# Designing an antibody Fv against an MmcQ/YjbR family DNA-binding protein

This site on an MmcQ/YjbR family DNA-binding protein mixes leucines, prolines and a phenylalanine with acidic and basic side chains on a largely helical surface. A binder must cover the nonpolar groups without stranding the neighbouring charges away from water. All structures and binding outcomes described here are computed, not measured.

Target sequence: MRPVSTRDAAAVARLRTLCLALPEANERVSHGEPTWFAGKGRVFAMLDNHHHGSEHLSVWLPMPPDLQDTLVAADSTRFFRPPYVGSAGWIGVVLDRRPDWELIGKLLREAFVHVAGARLRAKLDRPSPT

Starting Fv: VH: EVQLVESGGGLVQPGRSLRLSCAASGFTERSPKSHWARQVPGKGLEWVSGILDILGKFEYADSVKGRFAMSRDNAKNSLYLEMNSLRTEDTALYYCAKYYGYYEGDTYYFMEVWGQGTTVTVSS VL: DIQMTQSPSSLSASVGDRVTITCRASQSIRKRVSWYQQKPGKAPKLLINSGGTLQSGVPPWFSGSGSGTDFTLTISSLQPEDFATYYCQQRITPRGTFGQGTKVEIK

Here is the predicted structure of the unmutated complex.
Amino acid sequence: MRPVSTRDAAAVARLRTLCLALPEANERVSHGEPTWFAGKGRVFAMLDNHHHGSEHLSVWLPMPPDLQDTLVAADSTRFFRPPYVGSAGWIGVVLDRRPDWELIGKLLREAFVHVAGARLRAKLDRPSPT
Amino acid sequence: EVQLVESGGGLVQPGRSLRLSCAASGFTERSPKSHWARQVPGKGLEWVSGILDILGKFEYADSVKGRFAMSRDNAKNSLYLEMNSLRTEDTALYYCAKYYGYYEGDTYYFMEVWGQGTTVTVSS
Amino acid sequence: DIQMTQSPSSLSASVGDRVTITCRASQSIRKRVSWYQQKPGKAPKLLINSGGTLQSGVPPWFSGSGSGTDFTLTISSLQPEDFATYYCQQRITPRGTFGQGTKVEIK
């Protein structure tokens, strides 16, 4: 992982805590960045520490269909289409401009649900829709 | 299956208020999007207000912004539309609609359910 | 807001005909258009979601296409039950604007 500022290190630590609180979440380095996986399965979050010429520290999240376009349209200063995976519907979430950690927590849970199998989704403590 | 039932419509004078309700029944996964739409008899559909659940922010058509307030009660599976300072041009059939996305295995499925509408008439 | 312009406003066709309805957005909406069918006295019914996916229970003779600003709903072989009004809606923003509608009448 590339060096980070003291402020950015605090954001990464907070992000790591939120990611690892999800069922069977685990962390590995992938493409030089901390990356979080749903059990033995797919990636649900990937840190980007200015790696791709980005002016921001960000986290990249896979999303269900249509959500990328809607979030970017709602707030392009906070949400963007990341390189490489943006065409697959991933969203970038800016972490170094007064991040909304409650929202980021919700987005992490949505990304986790999107990639997790039924077994792991069942372990997530969420209100049932009715 | 999933059903939406609107209520609270009626005949009111201009400048008055009404509160519309939309009750959802049947089992569904999370509803990431919900909205109100309206239709003047014999005319087209108009989007009125909505919410993207993850952002928690209500949006409004310019024609109703500042006069209408949308809300929800997730515990009751209900949406509400408070309509204040009503005008004759607000006369319409009001629908609620909810988008539902869910997973079966690894496949994501999508549907959108509409109620049958509740009529609002604003007339002197 | 993004304006959605539908064409034609109405048409008459015979059973078995191929019907094409177009919708143009005032700016790019990528592929984020939905199509609805509304029969008299009924609520709108979603036919095709964003990206052209047919909804469950929708007959296979409906299809959607297009990207950017120009979108098409096609009814490849019109059936008597397809007499209805059709709407497009942009879904790229939370403020999902509708087209004006196209009334399809059976000759």

Numbering is sequential along each chain. Binder residues are marked VH or VL, and unmarked residues belong to the target. Each design is made from, and compared with, the reference, meaning the best design so far.

## Around target residues P64 to A73

The first design carries VL P94I, replacing a CDR-L3 proline that rests against T70. The result is a large predicted gain, and it becomes the reference. The isoleucine only grazes T70, so direct contact does not explain the gain; removing proline may let the loop settle differently.

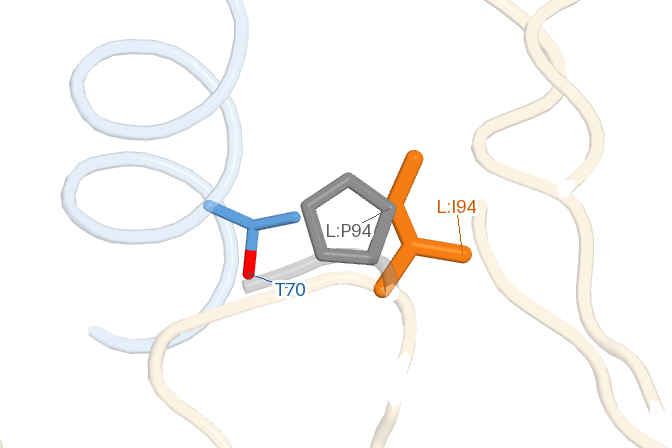
VL P94I beside T70, with the old side chain gray, the new one orange and target residues blue. In every panel, a dashed line is a polar contact in that particular model; some don't hold up in repeat predictions, and the text doesn't count them.

VH Y108T+F110G alters two CDR-H3 aromatics, the tyrosine lying against P64 and H114 and the phenylalanine brushing D66. The pair is expected to reduce affinity sharply, and no reliable pose emerges. Removing both rings and adding a flexible glycine may destabilize the loop.

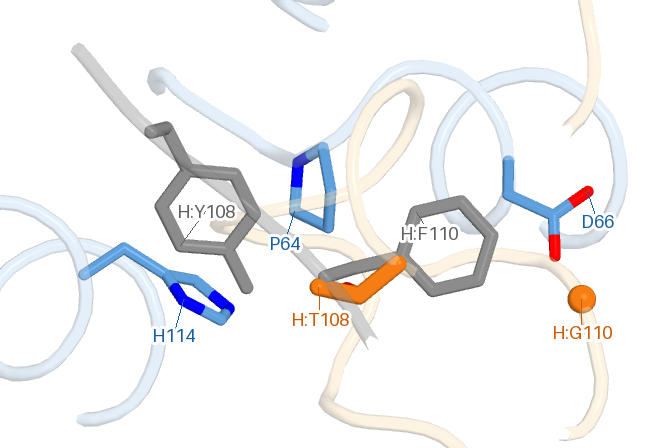
VH Y108T+F110G laid onto the reference pose, with P64, D66 and H114.

In VL R30E+S50Y, the original arginine forms a salt bridge with D69 while lying against the like-charged R81, and the serine hydrogen-bonds to D66. A large predicted loss follows. The glutamate pairs with R81 but sits near D69, the tyrosine meets P65, and VH K33 and VL R91 lose contact with T70. Repulsion from D69 and the missing D66 bond are both plausible causes.

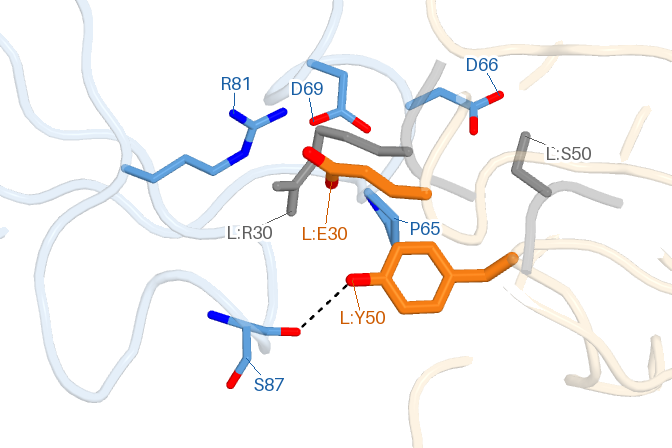
VL R30E+S50Y with P65, D66, D69, R81 and S87.

VH P32Q + VL I92F replaces a CDR-H1 proline touching L67 and a CDR-L3 isoleucine that skims D69, T70 and A73. This design is expected to enhance affinity and becomes the reference. The glutamine stays against L67, while the phenylalanine covers D69 and A73. VH R30 also reaches V113, and the VH G105 backbone bonds to R121. Fuller packing by the ring may help, though neither mutation is tested alone.

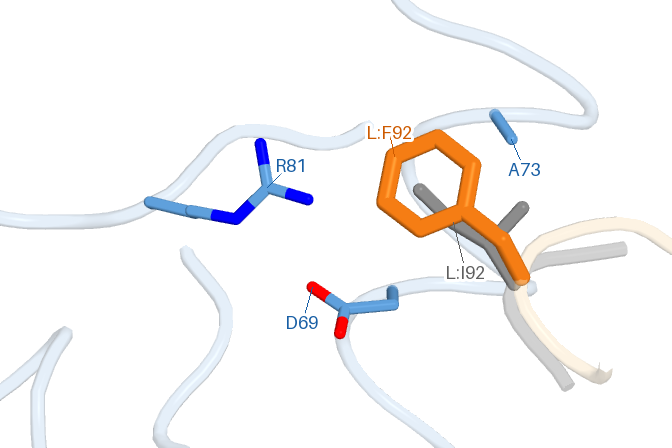
VL I92F with D69, A73 and R81.

## The nonpolar patch and the surrounding surface

VH L55Y+Y103W+Y108V changes three contact residues. The CDR-H2 leucine sits on L71, F79 and L103; VH Y103 touches V113 and R121 and bonds to the V113 backbone; VH Y108 covers P64 and P65. Predicted affinity is about the same, so the reference stays. The new tyrosine keeps the leucine's partners, adds A74 and hydrogen-bonds to D75. The tryptophan still touches V113 and R121, but the valine has no stable partner and VH K33 leaves T70. Gains and losses may cancel.

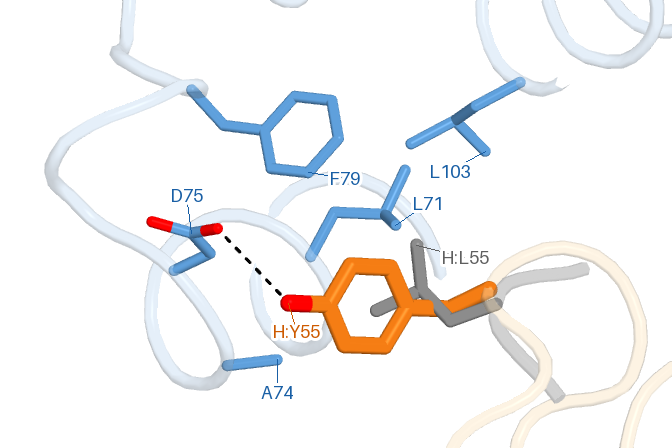
VH L55Y with L71, A74, D75, F79 and L103.

VH L52I+L55K + VL R30Y replaces a leucine on T70, the leucine on the L71/F79/L103 patch and the arginine paired with D69. The predicted loss is large, and the complex cannot be modelled with confidence. Placing a charged lysine on nonpolar surface is a likely cost, although the other mutations may contribute.

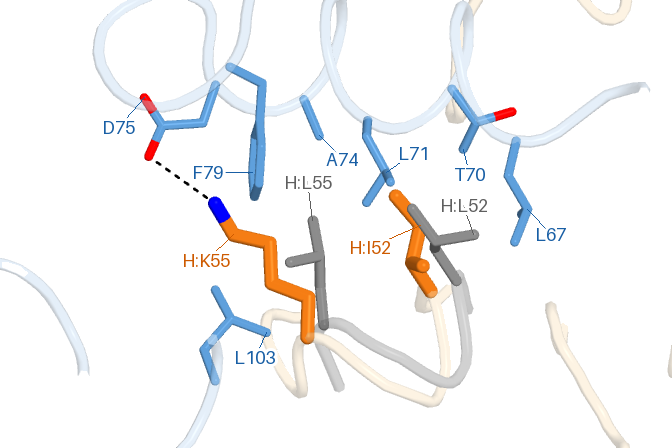
VH L52I+L55K with L67, T70, L71, A74, D75, F79 and L103.

VL F92Y adds a hydroxyl to the ring covering D69 and A73. Expected affinity hardly moves, and phenylalanine is retained. The tyrosine keeps both contacts and its backbone bonds to T70, while VL S50 loses its bond to D66. The shared ring appears sufficient here.

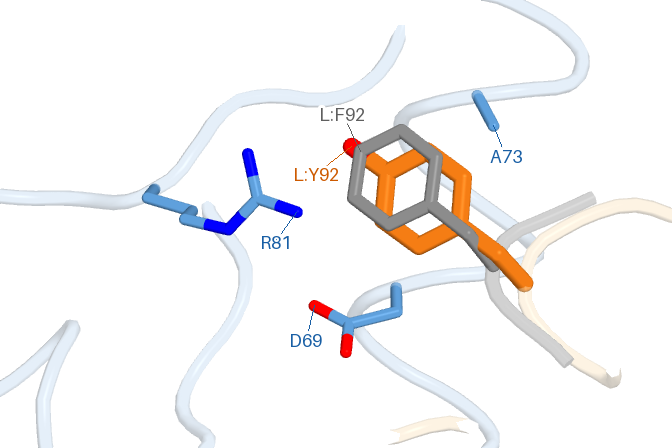
VL F92Y with D69, A73 and R81.

VH Y103W, now alone, replaces the tyrosine that touches V113 and R121 and bonds to the V113 backbone. It is predicted to be neutral and is not kept. The tryptophan lies against H114 and R121, and the VL S50 bond to D66 again disappears. Either aromatic seems able to cover this surface.

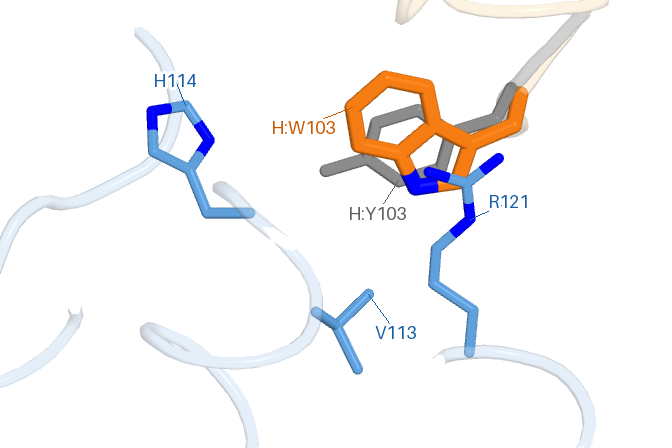
VH Y103W with V113, H114 and R121.

VH R30F+I54V+Y108N replaces an arginine that pairs with E110 and touches V113, an isoleucine on K106 and L107, and the tyrosine over P64 and P65. The combination is expected to reduce affinity. The phenylalanine keeps only V113, the valine touches K106, L107 and E110, and the asparagine finds no lasting partner. VH Y103 also shifts from V113 and R121 to H114. Several lost contacts may add up, with no single mutation clearly responsible.

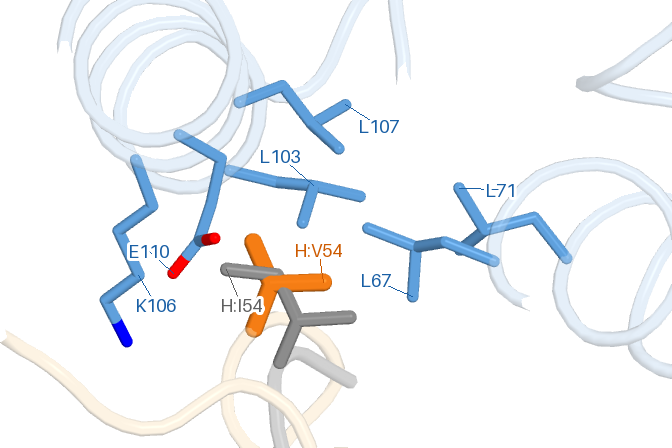
VH I54V with L67, L71, L103, K106, L107 and E110.

## The acidic residues D66, D69 and E110

VH E104V + VL R32Q changes a glutamate with no stable target contact and a CDR-L1 arginine that touches D66 and forms a salt bridge with D69. Predicted affinity is essentially unchanged, and the reference stands. The valine makes no lasting contact, while the glutamine hydrogen-bonds to D69. New bonds from VH Y103 to H114 and VL N49 to D66 may help offset the lost charge pair.

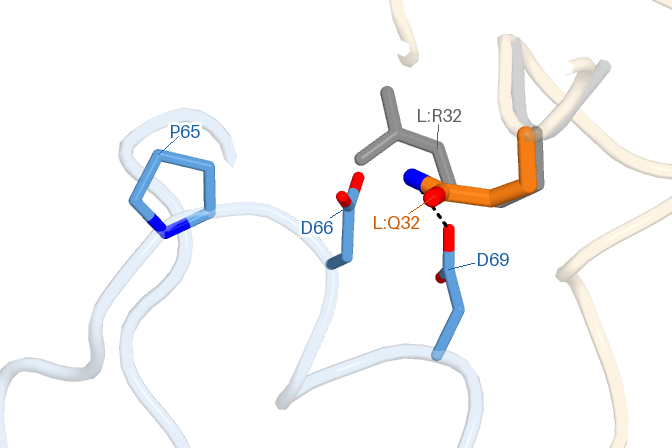
VL R32Q with P65, D66 and D69.

VH E29G+Y108F + VL R32Q alters the same arginine, another glutamate without a regular partner, and the tyrosine on P64 and P65. The prediction is again level, and nothing is carried forward. The glycine makes no stable contact, the glutamine bonds to D69, and the phenylalanine covers both prolines, suggesting that the tyrosine's hydroxyl is dispensable.

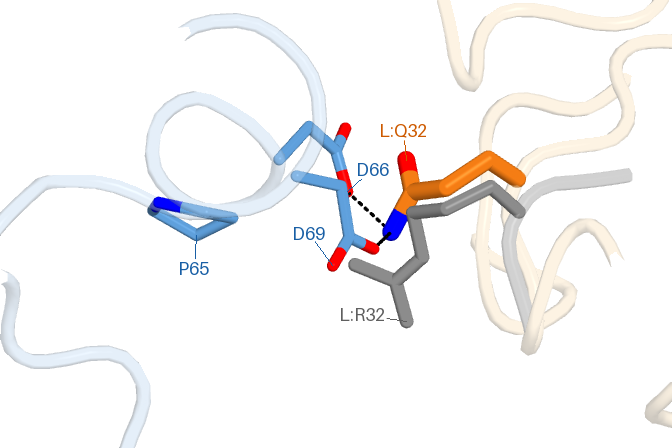
VL R32Q beside P65, D66 and D69.

VH D53E + VL R32Q lengthens a CDR-H2 aspartate that has no persistent target contact and again replaces the arginine on D66 and D69. No appreciable change in affinity is expected, so the reference remains. The glutamate also lacks a partner, which may explain its tolerance, and the glutamine bonds to D69.

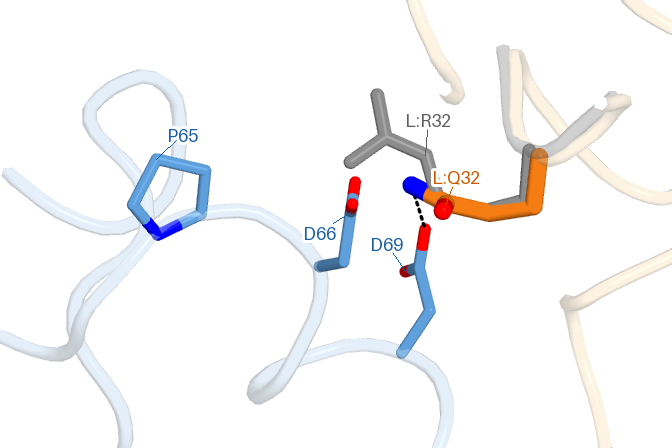
VL R32Q and target residues P65, D66 and D69.

VL R32Q alone isolates the replacement of that D69 salt bridge. It too is neutral in the prediction and is not adopted. The glutamine bonds to D69 and VL N49 to D66, while VL F92 leaves A73. An uncharged hydrogen-bond donor apparently serves about as well as arginine.

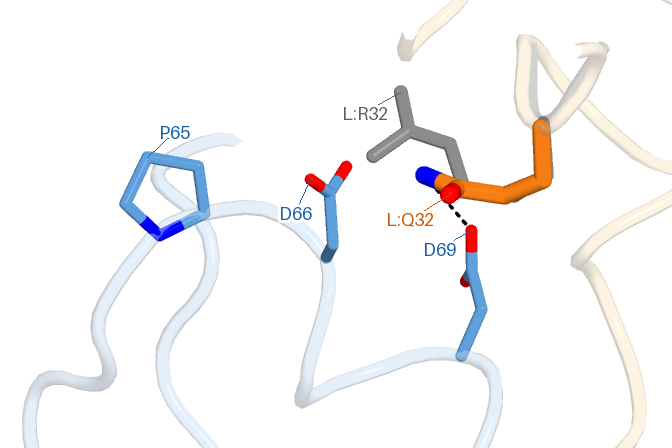
VL R32Q shown with P65, D66 and D69.

VH R30K swaps the arginine on E110 and V113 for another positive residue. Predicted affinity holds steady, and arginine stays. The lysine makes no stable target contact, while VH D106 gains a salt bridge with R121. The E110 pairing therefore seems either minor or replaceable.

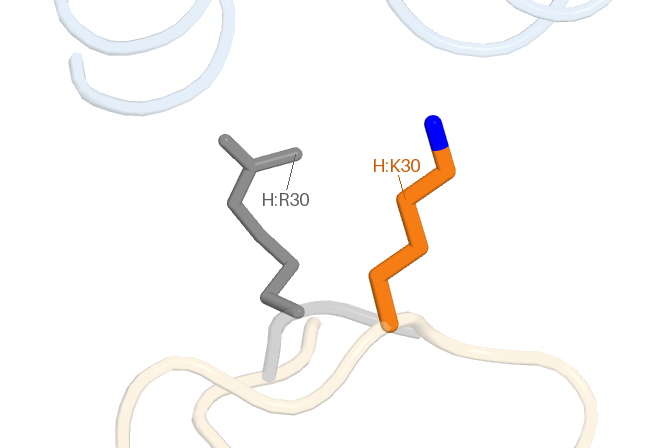
VH R30K, with the old binder laid onto the new pose.

## CDR-H3 beside P65

VH F110I + VL V33L+G52S replaces a phenylalanine resting on P65 and two residues, in CDR-L1 and CDR-L2, without stable target contacts. This brings a predicted gain, and the design becomes the reference. The isoleucine only brushes D66, and neither new VL residue engages the target. VH Y103 trades its V113 backbone bond for one to H114, and the VL F92 backbone bonds to T70. The benefit may come indirectly from loop positioning and cannot be assigned to one mutation.

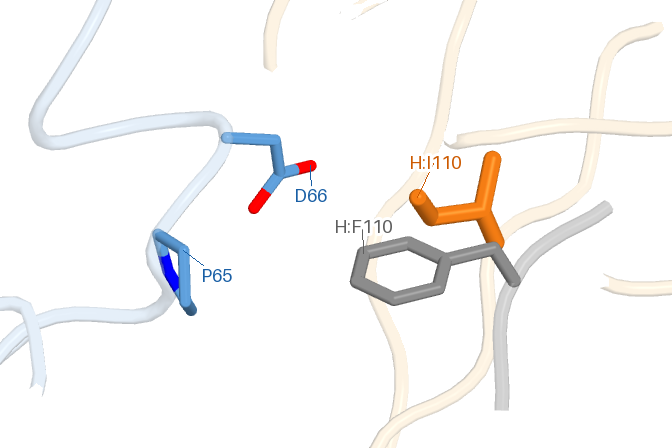
VH F110I with P65 and D66.

## The whole interface

The best design carries VH P32Q+F110I and VL V33L+G52S+I92F+P94I. It is expected to enhance affinity greatly over the start, and its interface is modelled with confidence.

Final Fv: VH: EVQLVESGGGLVQPGRSLRLSCAASGFTERSQKSHWARQVPGKGLEWVSGILDILGKFEYADSVKGRFAMSRDNAKNSLYLEMNSLRTEDTALYYCAKYYGYYEGDTYYIMEVWGQGTTVTVSS VL: DIQMTQSPSSLSASVGDRVTITCRASQSIRKRLSWYQQKPGKAPKLLINSGSTLQSGVPPWFSGSGSGTDFTLTISSLQPEDFATYYCQQRFTIRGTFGQGTKVEIK

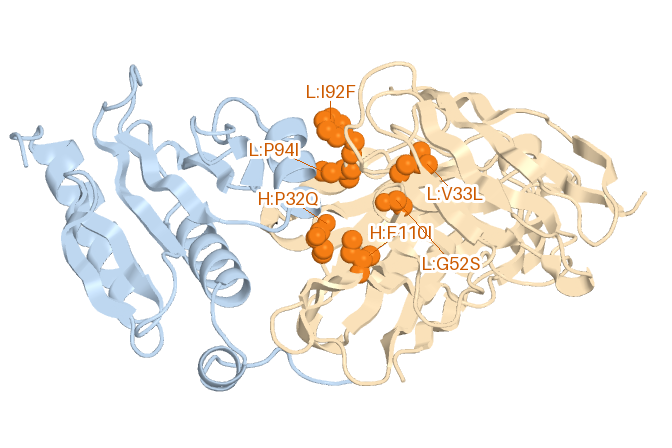
The final complex, with the target pale blue, the binder pale orange and side chains that differ from the start as orange spheres.

The predictions favor nonpolar side chains at VH 52, 54 and 55 over the patch around L71, F79, L103 and L107. Aromatic rings suit VH 103 near H114 and R121, VH 108 near P64, and VL 92 over D69 and A73. Isoleucine is preferred to proline at VL 94, the only gain traced to a single mutation.

Around D66, D69 and T70, they favor hydrogen-bond donors: arginine at VL 30 and arginine or glutamine at VL 32, supported by VH Q32, VH K33 and VH Y99. The changes to avoid, all inferred from combined mutations, are an acid at VL 30 together with a bulky ring at VL 50, lysine at VH 55, and small residues at both VH 108 and VH 110.